Reshaping a minibinder against an Aeromonas spore coat protein U domain

The binder covers a largely nonpolar patch of beta strands and bordering loops on a spore coat protein U domain-containing protein from Aeromonas.

Target sequence: MQILLLGAGPHHDIAVSGNLITIGGLTVDCQAEQRQEQTTISLYQTGAGISTSGPGAFVATVVIPPQQWPAASEQSNEDKPVALEPLPLNPDTVTLTLWPK

Starting binder sequence: SLSFRERLRLKVEEIAEEYAEGAGFEEEDRELLREALTTMIMTYAATNVPEDEEIPDEEEIEALAREFAEKLAREIIEGFRGYVEYLRAAQQ

Predicted starting complex, target first:
Amino acid sequence: MQILLLGAGPHHDIAVSGNLITIGGLTVDCQAEQRQEQTTISLYQTGAGISTSGPGAFVATVVIPPQQWPAASEQSNEDKPVALEPLPLNPDTVTLTLWPK
Amino acid sequence: SLSFRERLRLKVEEIAEEYAEGAGFEEEDRELLREALTTMIMTYAATNVPEDEEIPDEEEIEALAREFAEKLAREIIEGFRGYVEYLRAAQQ
Repeated sequence: MQILLLGAGPHHDIAVSGNLITIGGLTVDCQAEQRQEQTTISLYQTGAGISTSGPGAFVATVVIPPQQWPAASEQSNEDKPVALEPLPLNPDTVTLTLWPK
Repeated sequence: SLSFRERLRLKVEEIAEEYAEGAGFEEEDRELLREALTTMIMTYAATNVPEDEEIPDEEEIEALAREFAEKLAREIIEGFRGYVEYLRAAQQ
């Protein structure tokens, strides 16, 4: 996973395990959040803790690339692709940007 | 010579400075906003710009940079404003 740090810090503590990002007890499953188009998930520090919705200070932004398909873009049958599931998300293609506290 | 992404990043940095100056923040906050705009726009661009060395001319690079900035800058600036406001509320 590519981790980018905005500003001088300090930054929030994070735990990364494969496609799972945990910050402040909130876990983002990047595989589960992946869509056909690039997806951005923003995490905020609110009065009640870290949330996927504002208002609050940005904690982190997670950018998840579009779903990738096995070289099946030309292999599909007329009404469905040969690969019914996208390729597993490679965590190295996910970018996690951390905002300073 | 510079790659397509490197040329795009330079143009995005210039445009990010324009947006940050126009957003009405203090100089100290503007530096972080410029960094956030550049980083987040280029992160989006990474999936929309070829990795190959096929480089469009400078007019196409600028047009592309402005397109990405137009798409993203408002949301980034609004989020940044929330960030600054939240931090200031925590100090009071």

The 92-residue minibinder lays helix 2 across target Leu6, Thr61 and Val63, reaching as far as Gln38. Helix 3 covers the area around target Ala57, and both helices touch target Trp99. Every structure and every effect on binding described here comes from computation, not experiment. Substitutions always refer to the binder, and the starting design serves as the current lead.

The first mutant is L32R+I76Y. Binder Leu32, in helix 2, rests on target Leu6 and Pro100, while Ile76, in helix 3, grazes target Phe58. Incorporating the pair is predicted to reduce affinity sharply. No reliable bound arrangement emerges, so new contacts cannot be read. Charge in a nonpolar spot or extra bulk at position 76 could be responsible.

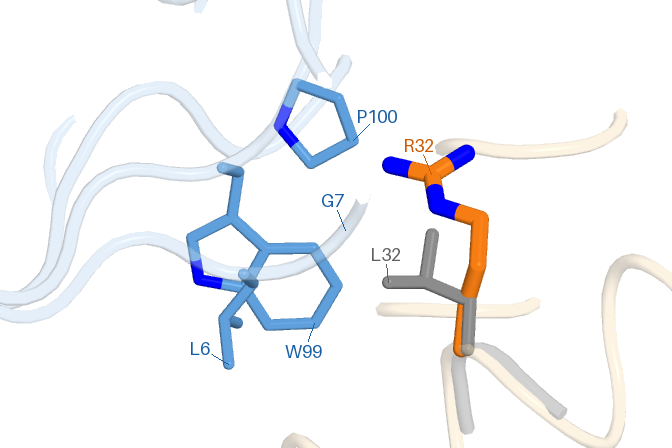
L32R is overlaid on the earlier design's pose near target Leu6, Trp99 and Pro100, with the old side chain gray, the new one orange and target residues blue. Throughout, dashed lines are the polar contacts of just the one model drawn; some don't hold up in repeat predictions, and the text doesn't count them.

T39H replaces a helix 2 threonine lying against target Leu4 and Leu6. As long as it is included, the binder is expected to underperform the current lead. Its placement is uncertain, but a polar ring may fit poorly against the leucines.

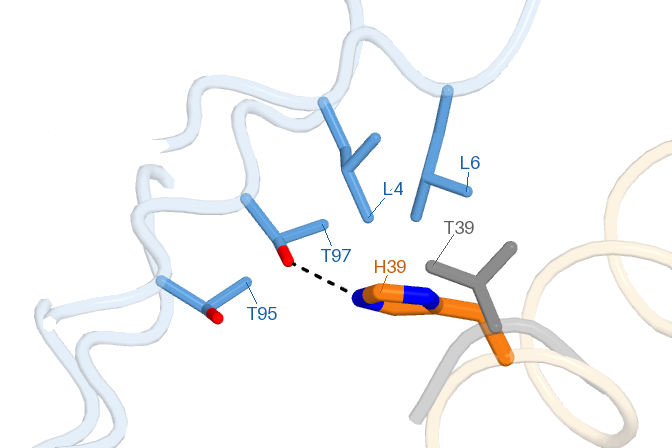
T39H is shown with target Leu4, Leu6, Thr95 and Thr97.

E35H+T39L changes the same threonine along with binder Glu35, which touches target Leu6 and hydrogen-bonds to the backbone of target Gly7. In this mutant, predicted recognition of the target is poorer. The binder finds no convincing position, and a lost hydrogen bond cannot be told apart from crowding at position 39 as the cause.

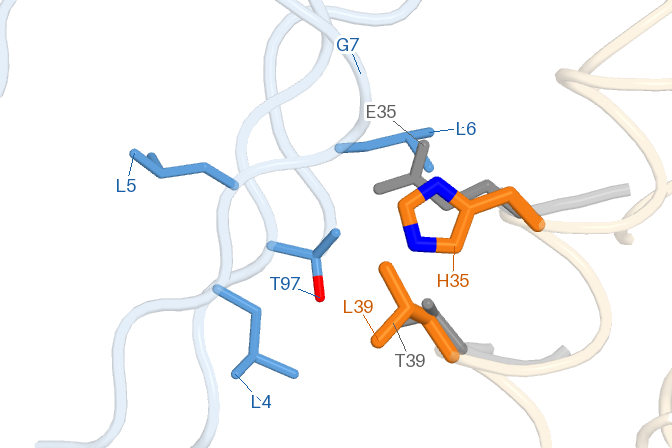
E35H+T39L is shown with target Leu4, Leu6 and Gly7.

T43K+T47N lies farther along helix 2, where Thr43 meets target Val63 and Thr95, and binder Thr47 touches and hydrogen-bonds to target Gln38. Following these substitutions, the target is expected to be bound less well than by the current lead. The geometry is unresolved, though a charged lysine plausibly makes a poor neighbor for the valine.

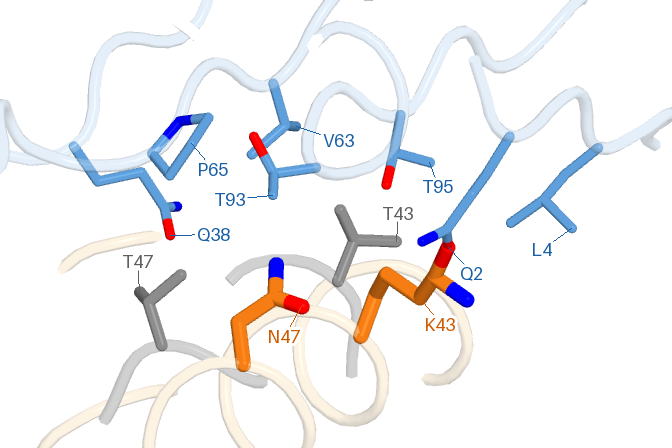
T43K+T47N is shown with target Gln38, Val63 and Thr95.

A36L enlarges a helix 2 alanine that sits against target Trp99. Carrying it, the modelled complex appears far less stable than that of the current lead. No dependable pose results. Alanine probably lets the helix approach the tryptophan more closely than leucine can.

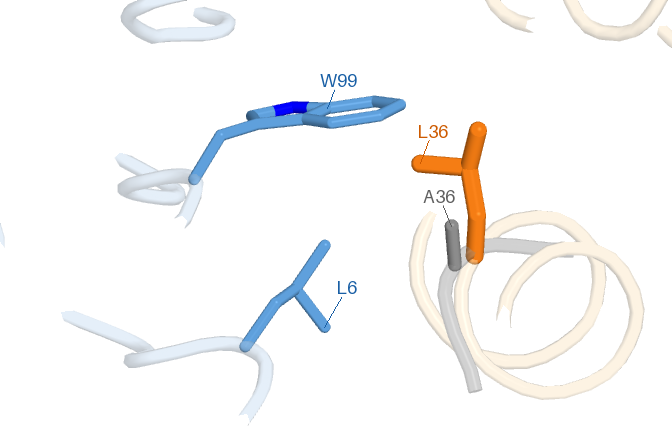
A36L is shown with target Leu6 and Trp99.

L32F puts an aromatic ring where leucine touches target Leu6 and Pro100. When binding is computed, the result is approximate parity with the current lead, and the substitution is set aside. Binder Phe32 keeps both partners and adds target Gly7 and Trp99. However, binder Glu35 slips off target Leu6, and binder Tyr83 loses its hydrogen bond to the backbone of target Pro100, so gains and losses may cancel.

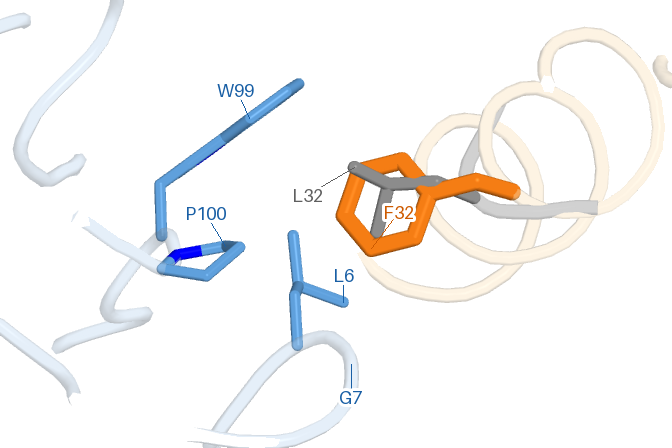
L32F is shown with target Leu6, Gly7, Trp99 and Pro100.

T47S+Y86D trims the threonine beside target Gln38 and replaces a helix 3 tyrosine lying on target Gln45, Gly56 and Ala57. Incorporating both is predicted to leave affinity about the same, and neither is kept. Binder Ser47 retains the hydrogen bond, while Asp86 only brushes target Ala57. Other contacts shift too, but the ring at position 86 seems dispensable.

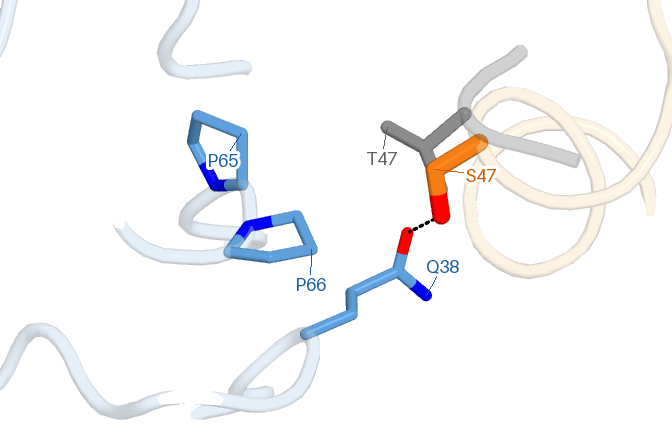
T47S is shown with target Gln38, Pro65 and Pro66.

Y44N replaces a helix 2 tyrosine that leans on target Gln38. With it included, the binder is expected to track the current lead closely, so the lead stands. Binder Asn44 hydrogen-bonds to target Gln38 and Thr40 and touches target Val63. Such bonds may only repay the cost of stripping water from the polar groups.

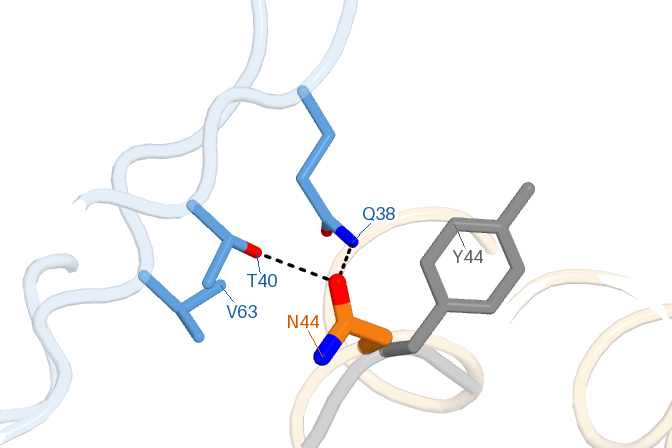
Y44N is shown with target Gln38, Thr40 and Val63.

A36F+T39K alters the alanine facing target Trp99 and the threonine on target Leu4 and Leu6. In this mutant, computed recognition is poorer, with no trustworthy bound structure. Either change could be at fault, since both add bulk where larger residues have already accompanied losses.

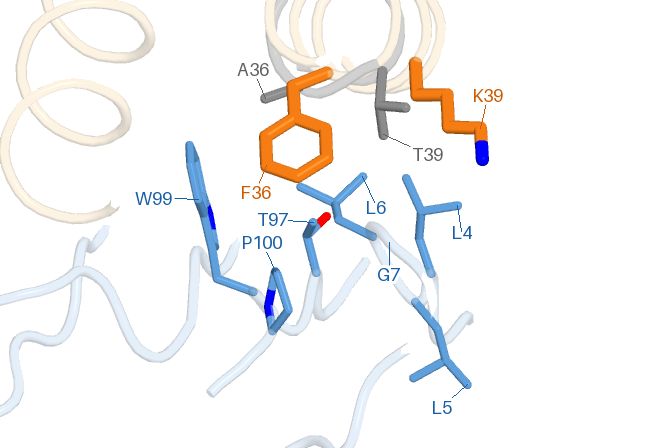
A36F+T39K is shown with target Leu4, Leu6 and Trp99.

M40F exchanges a methionine in the middle of helix 2 that contacts target Thr61 and Trp99. Following this substitution, the target is predicted to be bound far better, and the mutant becomes the current lead. Binder Phe40 keeps those partners and also reaches target Leu6 and Thr97. A broad, rigid ring likely fills the space over the strands better than a flexible chain. Helix 3 adjusts as well, with Tyr83 meeting target Phe58 and Leu87 meeting target Ala57, although some contacts lapse, including that of binder Thr39 with target Leu4.

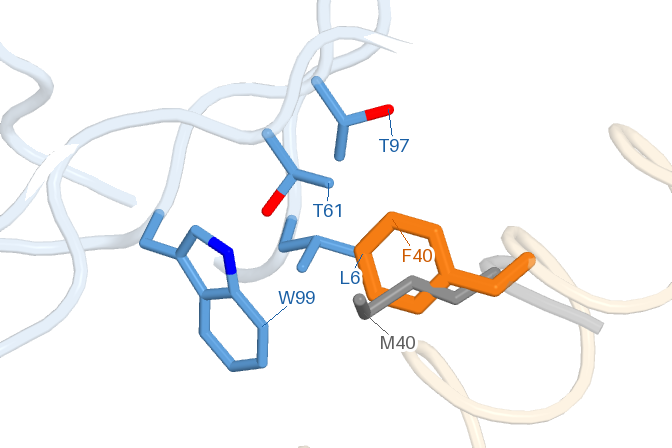
M40F is shown with target Leu6, Thr61, Thr97 and Trp99.

L87H+A90L is built on M40F. In helix 3, Leu87 touches target Ala57, while Ala90 has no lasting partner. Carrying the pair, the modelled complex appears about as stable as that of the current lead, which is retained. Binder His87 still touches target Ala57, and binder Leu90 finds no steady contact, suggesting that this end contributes little.

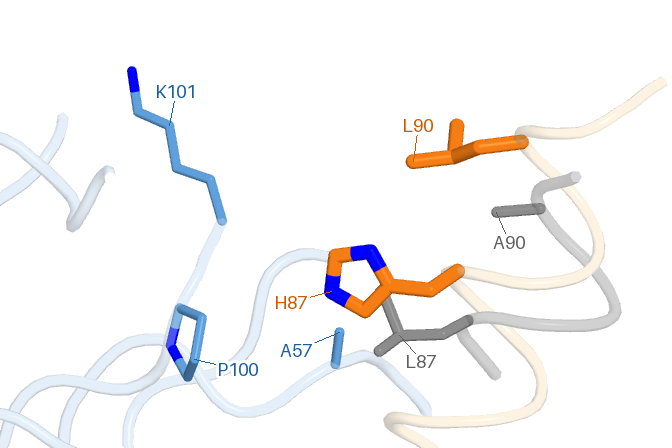
L87H+A90L is shown with target Ala57, Pro100 and Lys101.

T43I makes the residue over target Val63 and Thr95 nonpolar while preserving its beta branch. Computed binding comes out roughly level with the current lead, which stays in place. Binder Ile43 touches the same residues, so the threonine hydroxyl appears unnecessary.

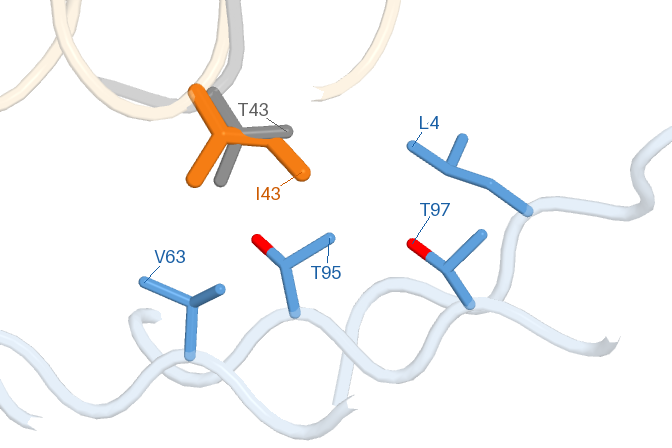
T43I is shown with target Leu4, Val63 and Thr95.

T43I+T47I repeats that substitution and also replaces the threonine hydrogen-bonded to target Gln38. Incorporating both is predicted to boost affinity, and they join M40F in the current lead. Binder Ile47 gives up the hydrogen bond to nestle against target Gln38, Pro65 and Pro66, while binder Ile43 now also reaches target Leu4. Because T43I alone changes little, the gain seems to need T47I, by itself or in cooperation. Covering the proline rings may be worth more than the polar bond.

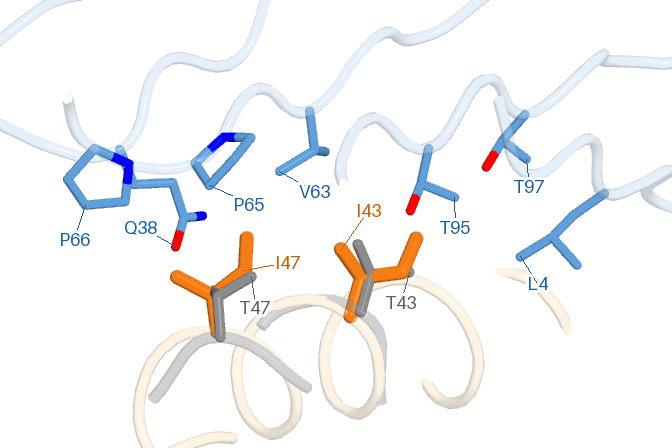
T43I+T47I is shown with target Leu4, Gln38, Val63, Pro65 and Pro66.

T39I+I47T changes the threonine on target Leu6 and reverts the isoleucine on target Gln38, Pro65 and Pro66. As long as both are included, the binder is expected to underperform the current lead. Binder Ile39 gains no new partner, and Thr47 recovers its hydrogen bond but leaves the prolines. Binder Ile43 also loses target Leu4, and binder Asn48 loses a hydrogen bond to target Gln38. The reversion could explain the whole loss, leaving the effect of T39I unclear.

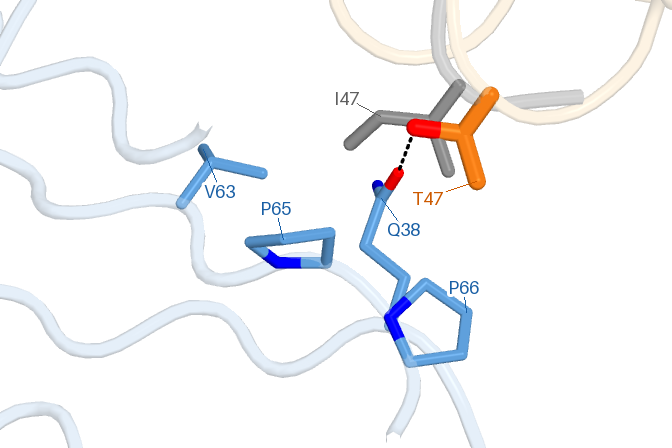
I47T is shown with target Gln38, Pro65 and Pro66.

I43L+Y83V involves both contact helices. Binder Ile43 touches target Leu4, Val63 and Thr95, while binder Tyr83 lies against target Ala57, Phe58 and Trp99 and hydrogen-bonds to the backbone of target Pro100. In this mutant, predicted recognition is far poorer, and no credible complex forms. Valine lacks tyrosine's reach and hydroxyl, a plausible cause, though altered branching at position 43 may contribute.

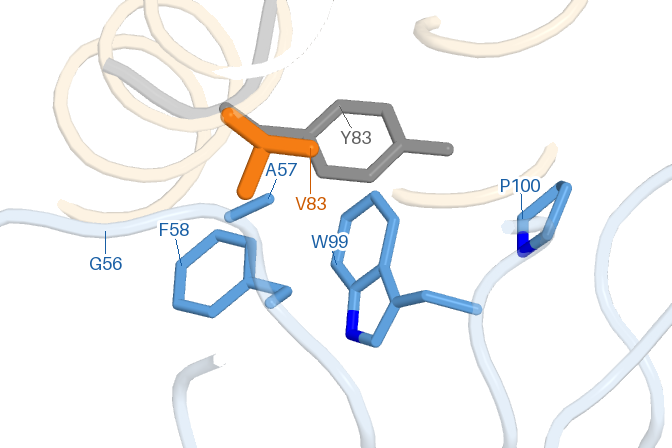
Y83V is overlaid on the earlier design's pose near target Ala57, Phe58, Trp99 and Pro100.

A36M gives the alanine facing target Trp99 a long, flexible side chain. Following this substitution, the target is expected to be bound far less well than by the current lead. Binder Met36 still touches the tryptophan, but binder Phe40 loses it, and binder Ile43 loses target Leu4. The added bulk probably props the helix away from the strands, in keeping with the leucine and phenylalanine mutants at this position.

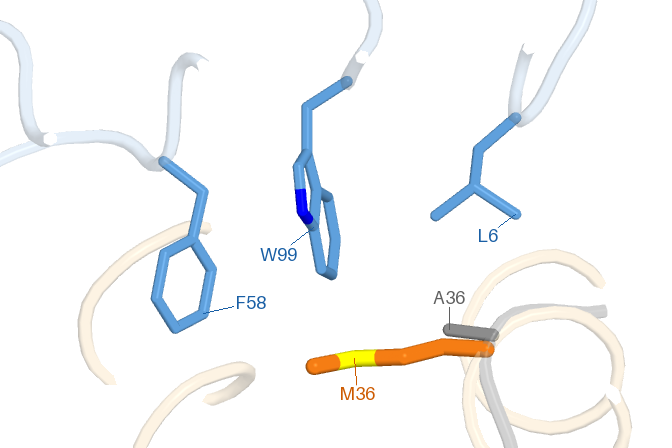
A36M is shown with target Leu6, Phe58 and Trp99.

The best design overall is M40F+T43I+T47I, which has a confidently modelled interface and is predicted to bind far better than the starting design.

Final binder sequence: SLSFRERLRLKVEEIAEEYAEGAGFEEEDRELLREALTTFIMIYAAINVPEDEEIPDEEEIEALAREFAEKLAREIIEGFRGYVEYLRAAQQ

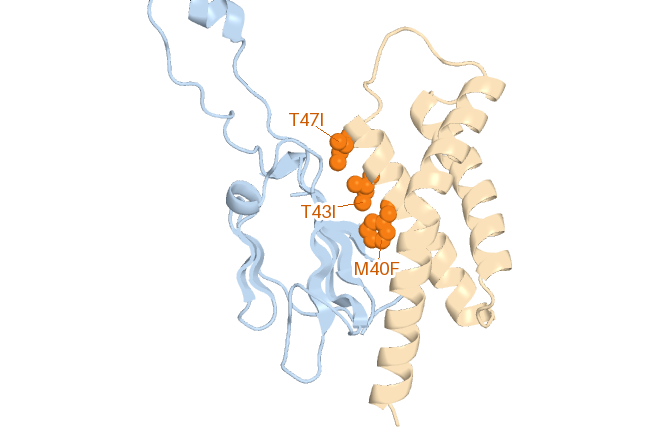
The final complex is shown with the target pale blue, the binder pale orange and the side chains of M40F+T43I+T47I as orange spheres.

For this target, the predictions favor a closely fitted nonpolar face on binder helix 2. Phenylalanine at position 40 spans target Leu6, Thr61, Thr97 and Trp99, and isoleucines at 43 and 47 together extend the coverage from target Leu4 and Val63 to Pro65 and Pro66. Position 36 is best left as alanine against target Trp99. Binder Leu32, Glu35 and Tyr83 also seem worth keeping, although the losses there come from paired substitutions and position 32 accepts phenylalanine. Binder positions 44, 86, 87 and 90 look tolerant, and extra hydrogen bonds at 44 bring no clear predicted gain. The changes to avoid are bulk at 36, histidine and perhaps other large residues at 39, and probably positive charge at 32 or 43.